# Nanobody mutations against ribonuclease VapC

A leucine on a helix of ribonuclease VapC, from Cyanophyceae, marks this binding site. Three side chains from the starting nanobody's third binding loop, CDR3, gather around it. The site also takes in a neighbouring arginine, a glycine-leucine loop, an acidic patch and a stretch of strand.

Target sequence: MGYLLDTNMVTAILKENPKVTNQLESLNRQNEEVFISGITYYEIERGLLAVKAVKKLSDFEKFLKKYQILLLDDMAIFQKASEIYADLKQRGLPIQDADIFIAATATIHNLIVVSHDSDLLRIKELQLEDWLQEELN

Starting nanobody: QWQLVESGGGLVQAGGSLRLSCTASGFLVSRKMMGWYRQTAGNEREWVAFISRDGDTNYADSVKGRFTISRDNAKNTVYLQMNSLKPEDTAVYYCATLVLVRRTSEWYWGQGTPVTVSS

Structure prediction before any mutation:
Amino acid sequence: MGYLLDTNMVTAILKENPKVTNQLESLNRQNEEVFISGITYYEIERGLLAVKAVKKLSDFEKFLKKYQILLLDDMAIFQKASEIYADLKQRGLPIQDADIFIAATATIHNLIVVSHDSDLLRIKELQLEDWLQEELN
Amino acid sequence: QWQLVESGGGLVQAGGSLRLSCTASGFLVSRKMMGWYRQTAGNEREWVAFISRDGDTNYADSVKGRFTISRDNAKNTVYLQMNSLKPEDTAVYYCATLVLVRRTSEWYWGQGTPVTVSS
């Protein structure tokens, strides 16, 4: 089973959060596939460029050499995103398009989304992990 | 442990008002989407209102303009102000939030507070 890291997880990796980096290293030792979305690339890159964070841009470049970026390059992703949007609207639980595309990408590629963003909980049947939160009883 | 405790339900005449309260323990209502559902006998729970972490609100069509969801972060409490009540609003009202259980999202419910609207 592969993993898709959301923006807040990649940000935590760039900040050297030990919980997230330890979990990522464990997956690497197990030969598990880890990806990011092109949406996550855009969100991080634009934020780092806006504040001229040269060191973190270099760190992000090193990160990108290790992990494949999944693009919005399959109509199936857009069709799935449209279904997710419609379901959320009917249930009164709208979320931002960026989150919908990340979820659609993960669903089409059969990946577990790794995120600290509780808005993703609104999406039915999405597989999620949160590496920044303690397990609940 | 997480706990959601609803209160404020009761018997009220059509056209009247009630305010439901939901007090949370074990987590902060300011950090989660919180909502209200209602259920009549023999039916599935239906969505009534939600409030996001950022304070954005959303309402089912059947209650728009009559119900208002709000929260008080200092009291860790979410409210549902119900005005212009109708007999079809009679239900058990549940406070709810979403939780992650073994990679899937599930609803976490309070015990419910009954509301009866008589004609």

Nothing here is measured: every structure and every outcome is a computed prediction. All mutations are in the nanobody, and each mutant is compared with the incumbent, the best design so far.

## Serine 105 to isoleucine, tryptophan 107 to valine

Does this mutant bind more tightly or more loosely than the incumbent?

Result: Far more loosely, by prediction. In CDR3, Ser105 rests against target Leu121 and hydrogen-bonds to its backbone, while Trp107 grazes target Leu93. The mutant cannot be placed reliably, and neither mutation can be blamed alone.

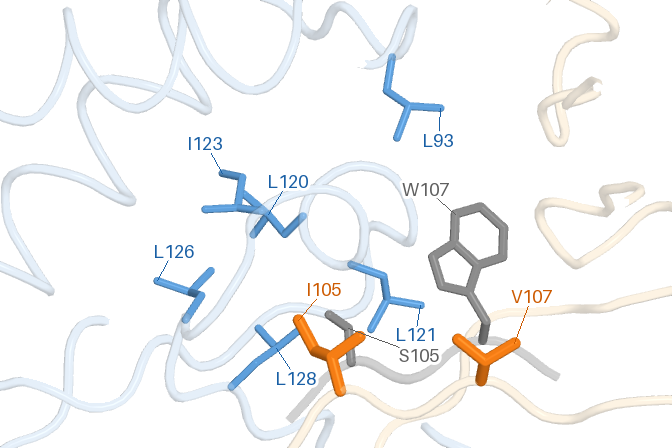
Serine 105 to isoleucine and tryptophan 107 to valine near target Leu93 and Leu121, with old side chains gray, new ones orange and target residues blue. Here and below, any dashes link polar atoms that lie close in one sampled model; the text goes by what most predictions agree on, which may be fewer bonds.

## Valine 99 to phenylalanine, leucine 100 to methionine

Do these CDR3 mutations make the nanobody stickier?

Result: No, it is predicted to be much less sticky. Val99 only brushes target Leu121, but Leu100 nestles against both Leu121 and Leu128. No dependable complex emerges. Both replacements are hydrophobic, so the trouble may lie in their shape.

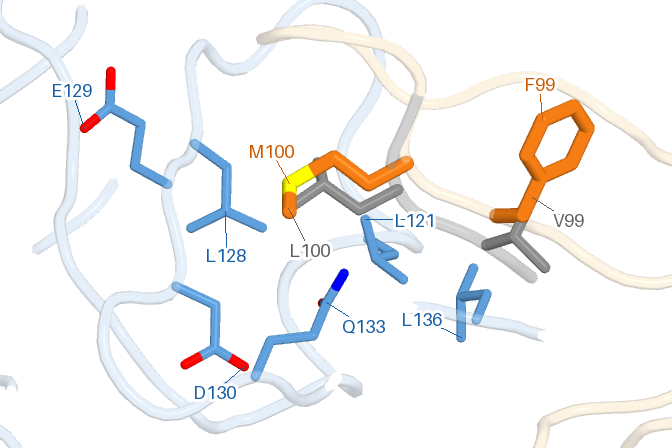
Valine 99 to phenylalanine and leucine 100 to methionine, with target Leu121 and Leu128.

## Valine 99 to alanine, leucine 100 to tyrosine

Does this mutant gain or lose affinity?

Result: It loses a great deal of predicted affinity, and its position on the target is uncertain. Alanine trims a marginal contact, while tyrosine brings a large, polar-tipped ring to the target's two leucines. The ring is a plausible culprit, though it is not tested separately.

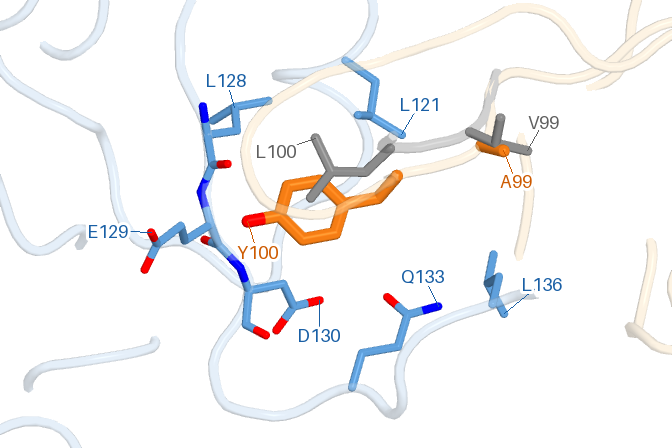
Valine 99 to alanine and leucine 100 to tyrosine, laid onto the incumbent's pose beside target Leu121 and Leu128.

## Serine 105 to phenylalanine

Is this mutation positive, negative or null for affinity?

Result: Strongly negative, as computed. Serine sits close enough to target Leu121 to bond with its backbone, and with phenylalanine no convincing binding arrangement appears. The ring probably has too little room.

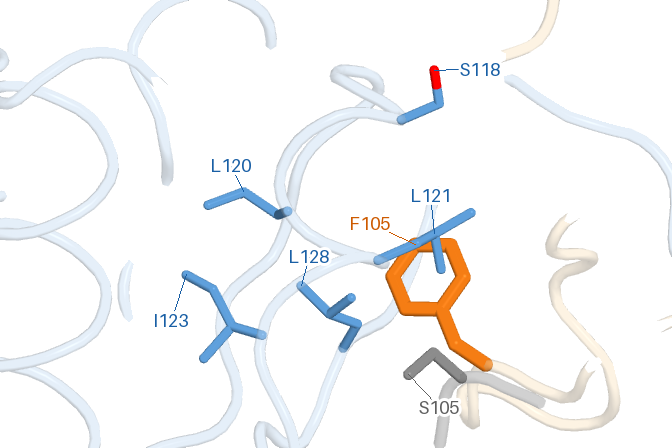
Serine 105 to phenylalanine, laid onto the incumbent's pose near target Leu120, Leu121 and Ile123.

## Serine 105 to threonine

Does threonine here tighten or loosen binding?

Result: It loosens modelled binding greatly, leaving no trustworthy pose. Threonine keeps a hydroxyl that could in principle reach the backbone of target Leu121, and adds only a methyl group. Even that small branch seems to crowd the position.

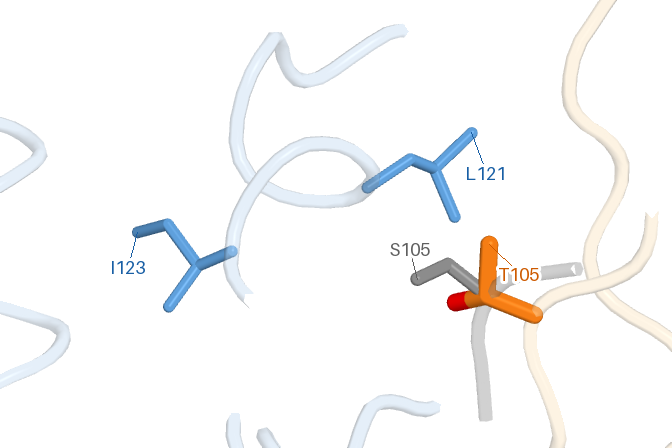
Serine 105 to threonine beside target Leu121 and Ile123.

## Arginine 31 to leucine, leucine 98 to isoleucine

Is the nanobody stickier with this pair?

Result: No, far less sticky in the prediction. Arg31 in CDR1 skims target Ser118, whereas Leu98 in CDR3 lies against the helical Leu121 and Arg122. The mutant has no reliable placement. Isoleucine branches nearer the backbone and may spoil that fit, but losing the arginine could also contribute.

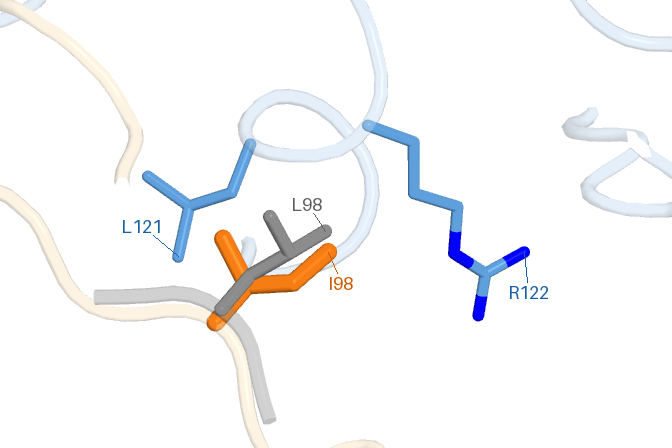
Leucine 98 to isoleucine with target Leu121 and Arg122.

## Phenylalanine 50 to glutamate, arginine 103 to asparagine

Is affinity gained or lost with these mutations?

Result: Predicted affinity is lost, by a wide margin. Phe50 in CDR2 covers target Gly92 and Leu93. Arg103 in CDR3 stretches along target Ile112 and Gln127 to Glu129, hydrogen-bonding to Tyr3, pairing backbones with Leu128 and forming a salt bridge with Glu129. The new contacts cannot be assigned, but a charge on a nonpolar patch and a missing salt bridge could both hurt.

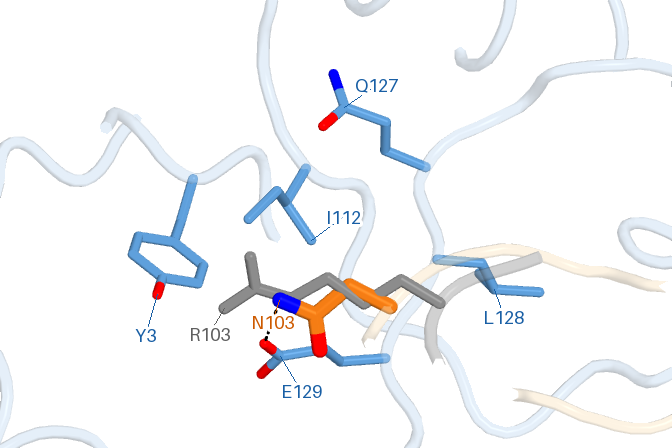
Arginine 103 to asparagine with target Tyr3, Ile112, Leu128 and Glu129.

## Arginine 103 to asparagine, serine 105 to isoleucine

Would you rate this pair positive, negative or null for affinity?

Result: Heavily negative, by prediction, with no credible complex. Asparagine lacks the charge that pairs with target Glu129, and isoleucine adds bulk beside target Leu121. Given the single mutants at 105, isoleucine might be enough to explain the loss.

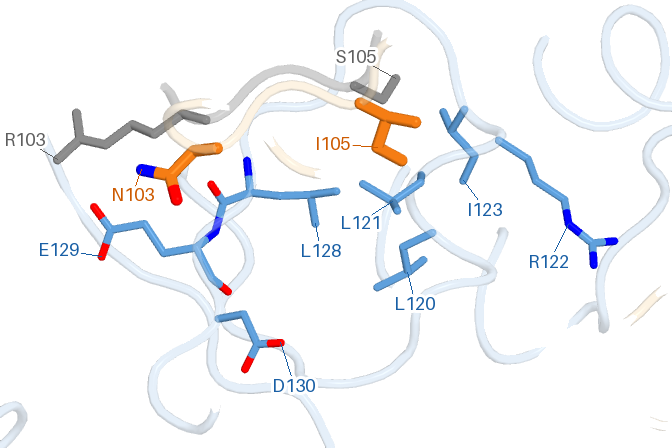
Arginine 103 to asparagine and serine 105 to isoleucine, laid onto the incumbent's pose near target Leu121, Leu128 and Glu129.

## Arginine 53 to lysine, threonine 104 to glutamine

Does this mutant hold the target more tightly or more loosely?

Result: More tightly, as modelled, and it becomes the incumbent. Lys53 in CDR2 keeps arginine's salt bridges to target Asp117 and Asp119. In CDR3, Thr104 brushes only target Leu126, while the longer Gln104 also skims Glu125 and Gln127. These modest differences do not clearly explain the gain, and both mutations carry forward.

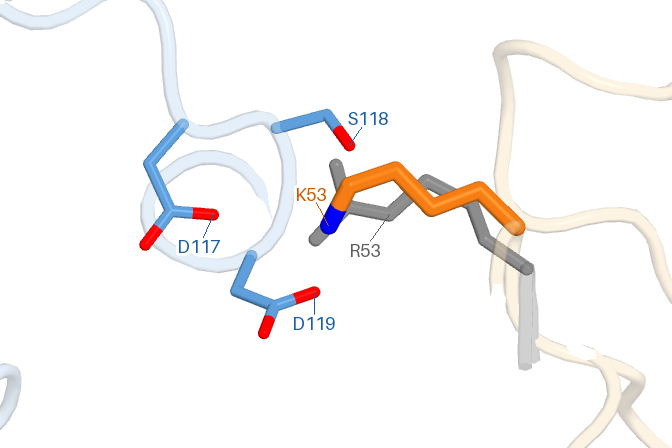
Arginine 53 to lysine with target Asp117, Ser118 and Asp119.

## Phenylalanine 50 to tyrosine

Does tyrosine here make the nanobody stickier?

Result: No, it is expected to be less sticky. Both rings lie against target Gly92 and Leu93, so the contacts offer no clear reason. The added hydroxyl may give up water without finding a partner on this loop.

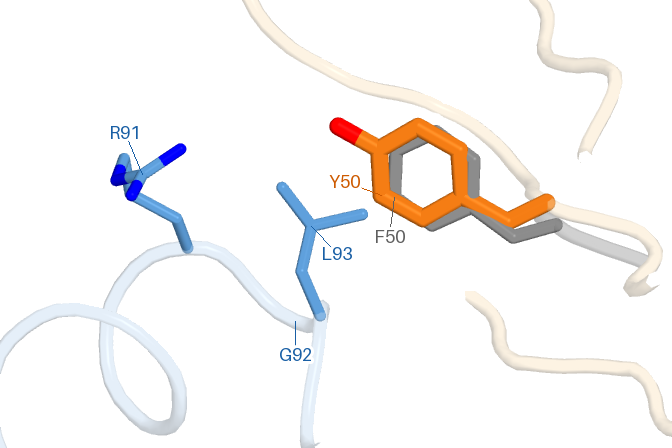
Phenylalanine 50 to tyrosine with target Arg91, Gly92 and Leu93.

## Leucine 98 to aspartate, arginine 103 to lysine

Does the nanobody gain or lose affinity with this pair?

Result: It loses computed affinity sharply and cannot be positioned with confidence. Aspartate might attract target Arg122, but it replaces a hydrophobic contact with that residue and Leu121. Lysine keeps a positive charge for target Glu129 while giving up arginine's broad, flat tip. The aspartate is the harsher change chemically, though their effects are not separated.

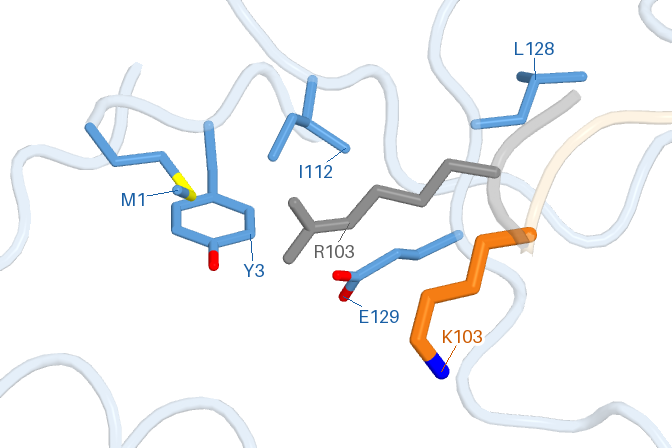
Arginine 103 to lysine, laid onto the incumbent's pose near target Tyr3, Ile112, Leu128 and Glu129.

## Tryptophan 107 to tyrosine

Is this swap positive, negative or null for affinity?

Result: Negative, according to the prediction. Tyrosine keeps tryptophan's light touch on target Leu93 and adds another on Arg91, so the contacts do not explain the loss. The larger ring may help support the shape of CDR3.

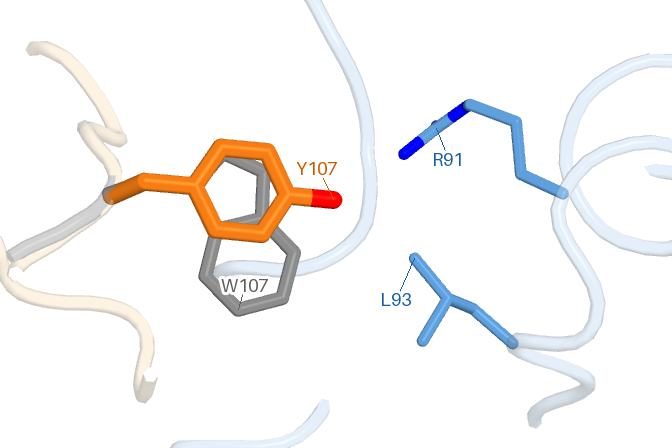
Tryptophan 107 to tyrosine with target Arg91 and Leu93.

## Arginine 103 to asparagine

With this mutation alone, is binding tighter or looser?

Result: Looser, as predicted. Asn103 still touches target Leu128 and keeps the backbone hydrogen bond, but the Ile112 contact and the Glu129 salt bridge disappear. Arginine's reach and charge appear to matter. The loss is milder than in the earlier pairs containing this mutation, which suggests that their other mutations add harm, although the incumbent has since changed.

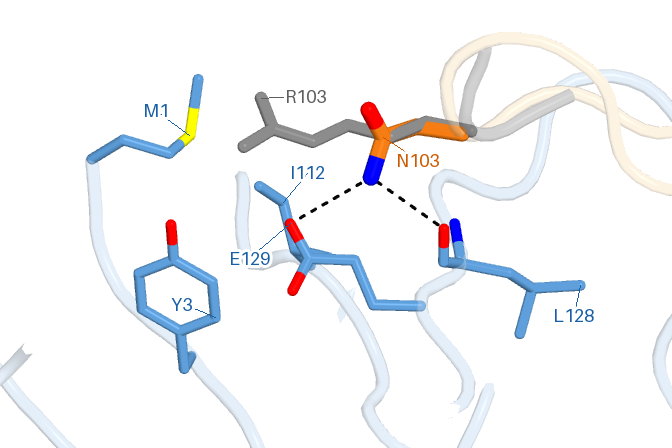
Arginine 103 to asparagine among target Tyr3, Ile112, Leu128 and Glu129.

## Arginine 103 to tyrosine, tryptophan 107 to serine

Do these changes give a stickier nanobody?

Result: No, a much less sticky one is predicted, with no settled pose. Tyrosine cannot replace the salt bridge to target Glu129, and serine removes the ring near target Leu93. Both positions are sensitive to single mutations, so both may contribute.

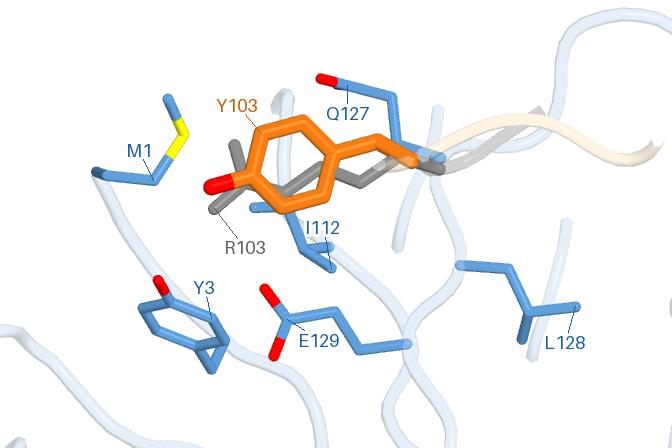
Arginine 103 to tyrosine with target Tyr3, Ile112, Leu128 and Glu129.

## Leucine 100 to serine

Does this single mutant gain or lose affinity?

Result: It suffers a large predicted loss. The incumbent's Leu100 fits against target Leu121, Leu128 and Glu129, linking helix and strand. With serine, no reliable complex is found, probably because a short polar side chain cannot fill that largely hydrophobic space.

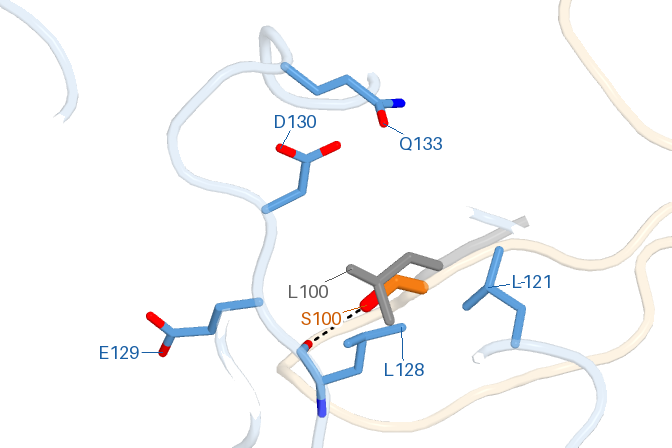
Leucine 100 to serine with target Leu121, Leu128 and Glu129.

## Serine 52 to aspartate

How does this mutation rate for affinity: positive, negative or null?

Result: Positive, as computed, and Asp52 joins the incumbent. Before and after, this CDR2 residue only grazes target Arg122. Attraction between opposite charges could explain the gain, although no salt bridge appears.

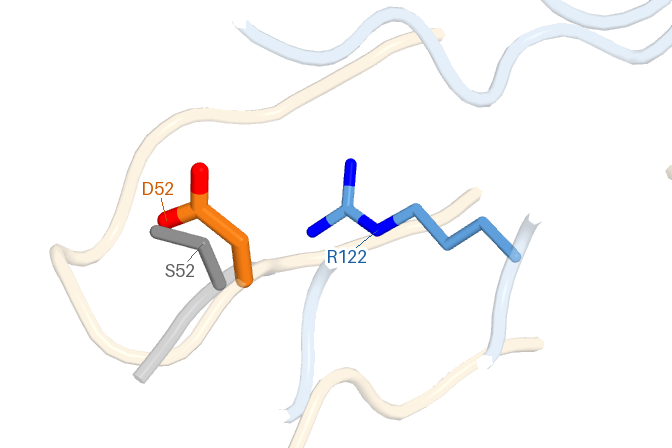
Serine 52 to aspartate beside target Arg122.

## Methionine 33 to leucine, glutamine 104 to arginine

Does this pair make binding tighter or looser?

Result: Tighter, by prediction, and both mutations are kept. Leu33 in CDR1 sits against target Leu93 and Arg122, as methionine does. Arg104 replaces glutamine's glancing contacts by lying along target Glu125, in a loop, and hydrogen-bonding to its backbone. That bond is an appealing explanation, but the less flexible leucine may help too.

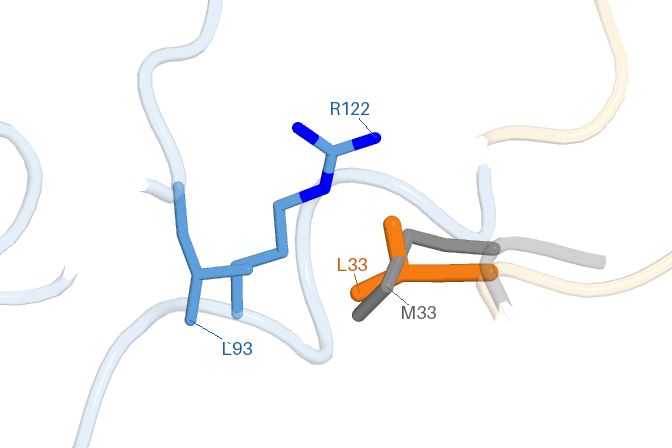
Methionine 33 to leucine with target Leu93 and Arg122.

## Arginine 31 to serine, serine 105 to glycine

Is this mutant stickier than the incumbent?

Result: No, it is predicted to be about equally sticky, and the incumbent stays. Neither residue at 31 makes a lasting target contact. Gly105 loses the hydrogen bond to target Leu121 and only brushes it. Unless the two mutations offset each other, smallness seems to matter more at 105 than the hydroxyl does.

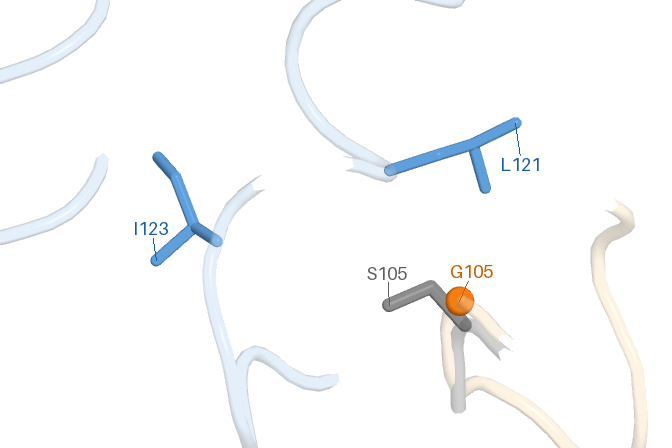
Serine 105 to glycine with target Leu121 and Ile123.

## The best design and what the target wants

Best design: QWQLVESGGGLVQAGGSLRLSCTASGFLVSRKLMGWYRQTAGNEREWVAFIDKDGDTNYADSVKGRFTISRDNAKNTVYLQMNSLKPEDTAVYYCATLVLVRRRSEWYWGQGTPVTVSS

Relative to the start, it carries methionine 33 to leucine, serine 52 to aspartate, arginine 53 to lysine and threonine 104 to arginine, by way of glutamine. It is predicted to bind far better, with a confidently modelled interface.

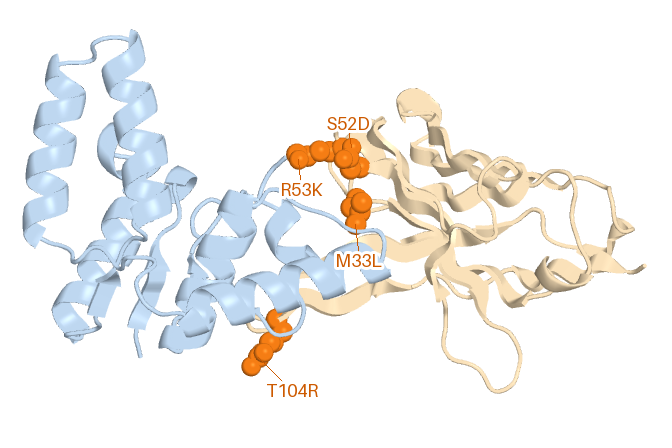
The whole final complex, with the target pale blue, the nanobody pale orange and side chains that differ from the start as orange spheres.

The predictions favor a close fit around target Leu121: leucines at nanobody positions 98 and 100, and a very small residue, serine or perhaps glycine, at 105. Along the target's strand they favor Arg103, which pairs backbones with Leu128 and forms a salt bridge with Glu129.

At the target's Gly92-Leu93 loop, they prefer the nanobody's Phe50 and Trp107 to tyrosines. Nanobody Leu33 also meets Leu93, while Trp47 and Asn58, neither of them varied, hydrogen-bond to the backbones of target Gln90 and Gly92 respectively.

Elsewhere they favor complementary charges: Asp52 near target Arg122, Lys53 at target Asp119 and Arg104 at target Glu125, though only Asp52 is tested alone. The changes to avoid, on these predictions, are added bulk or branching at 105, polar or reshaped replacements for the two CDR3 leucines, and loss of the long, positive side chain at 103.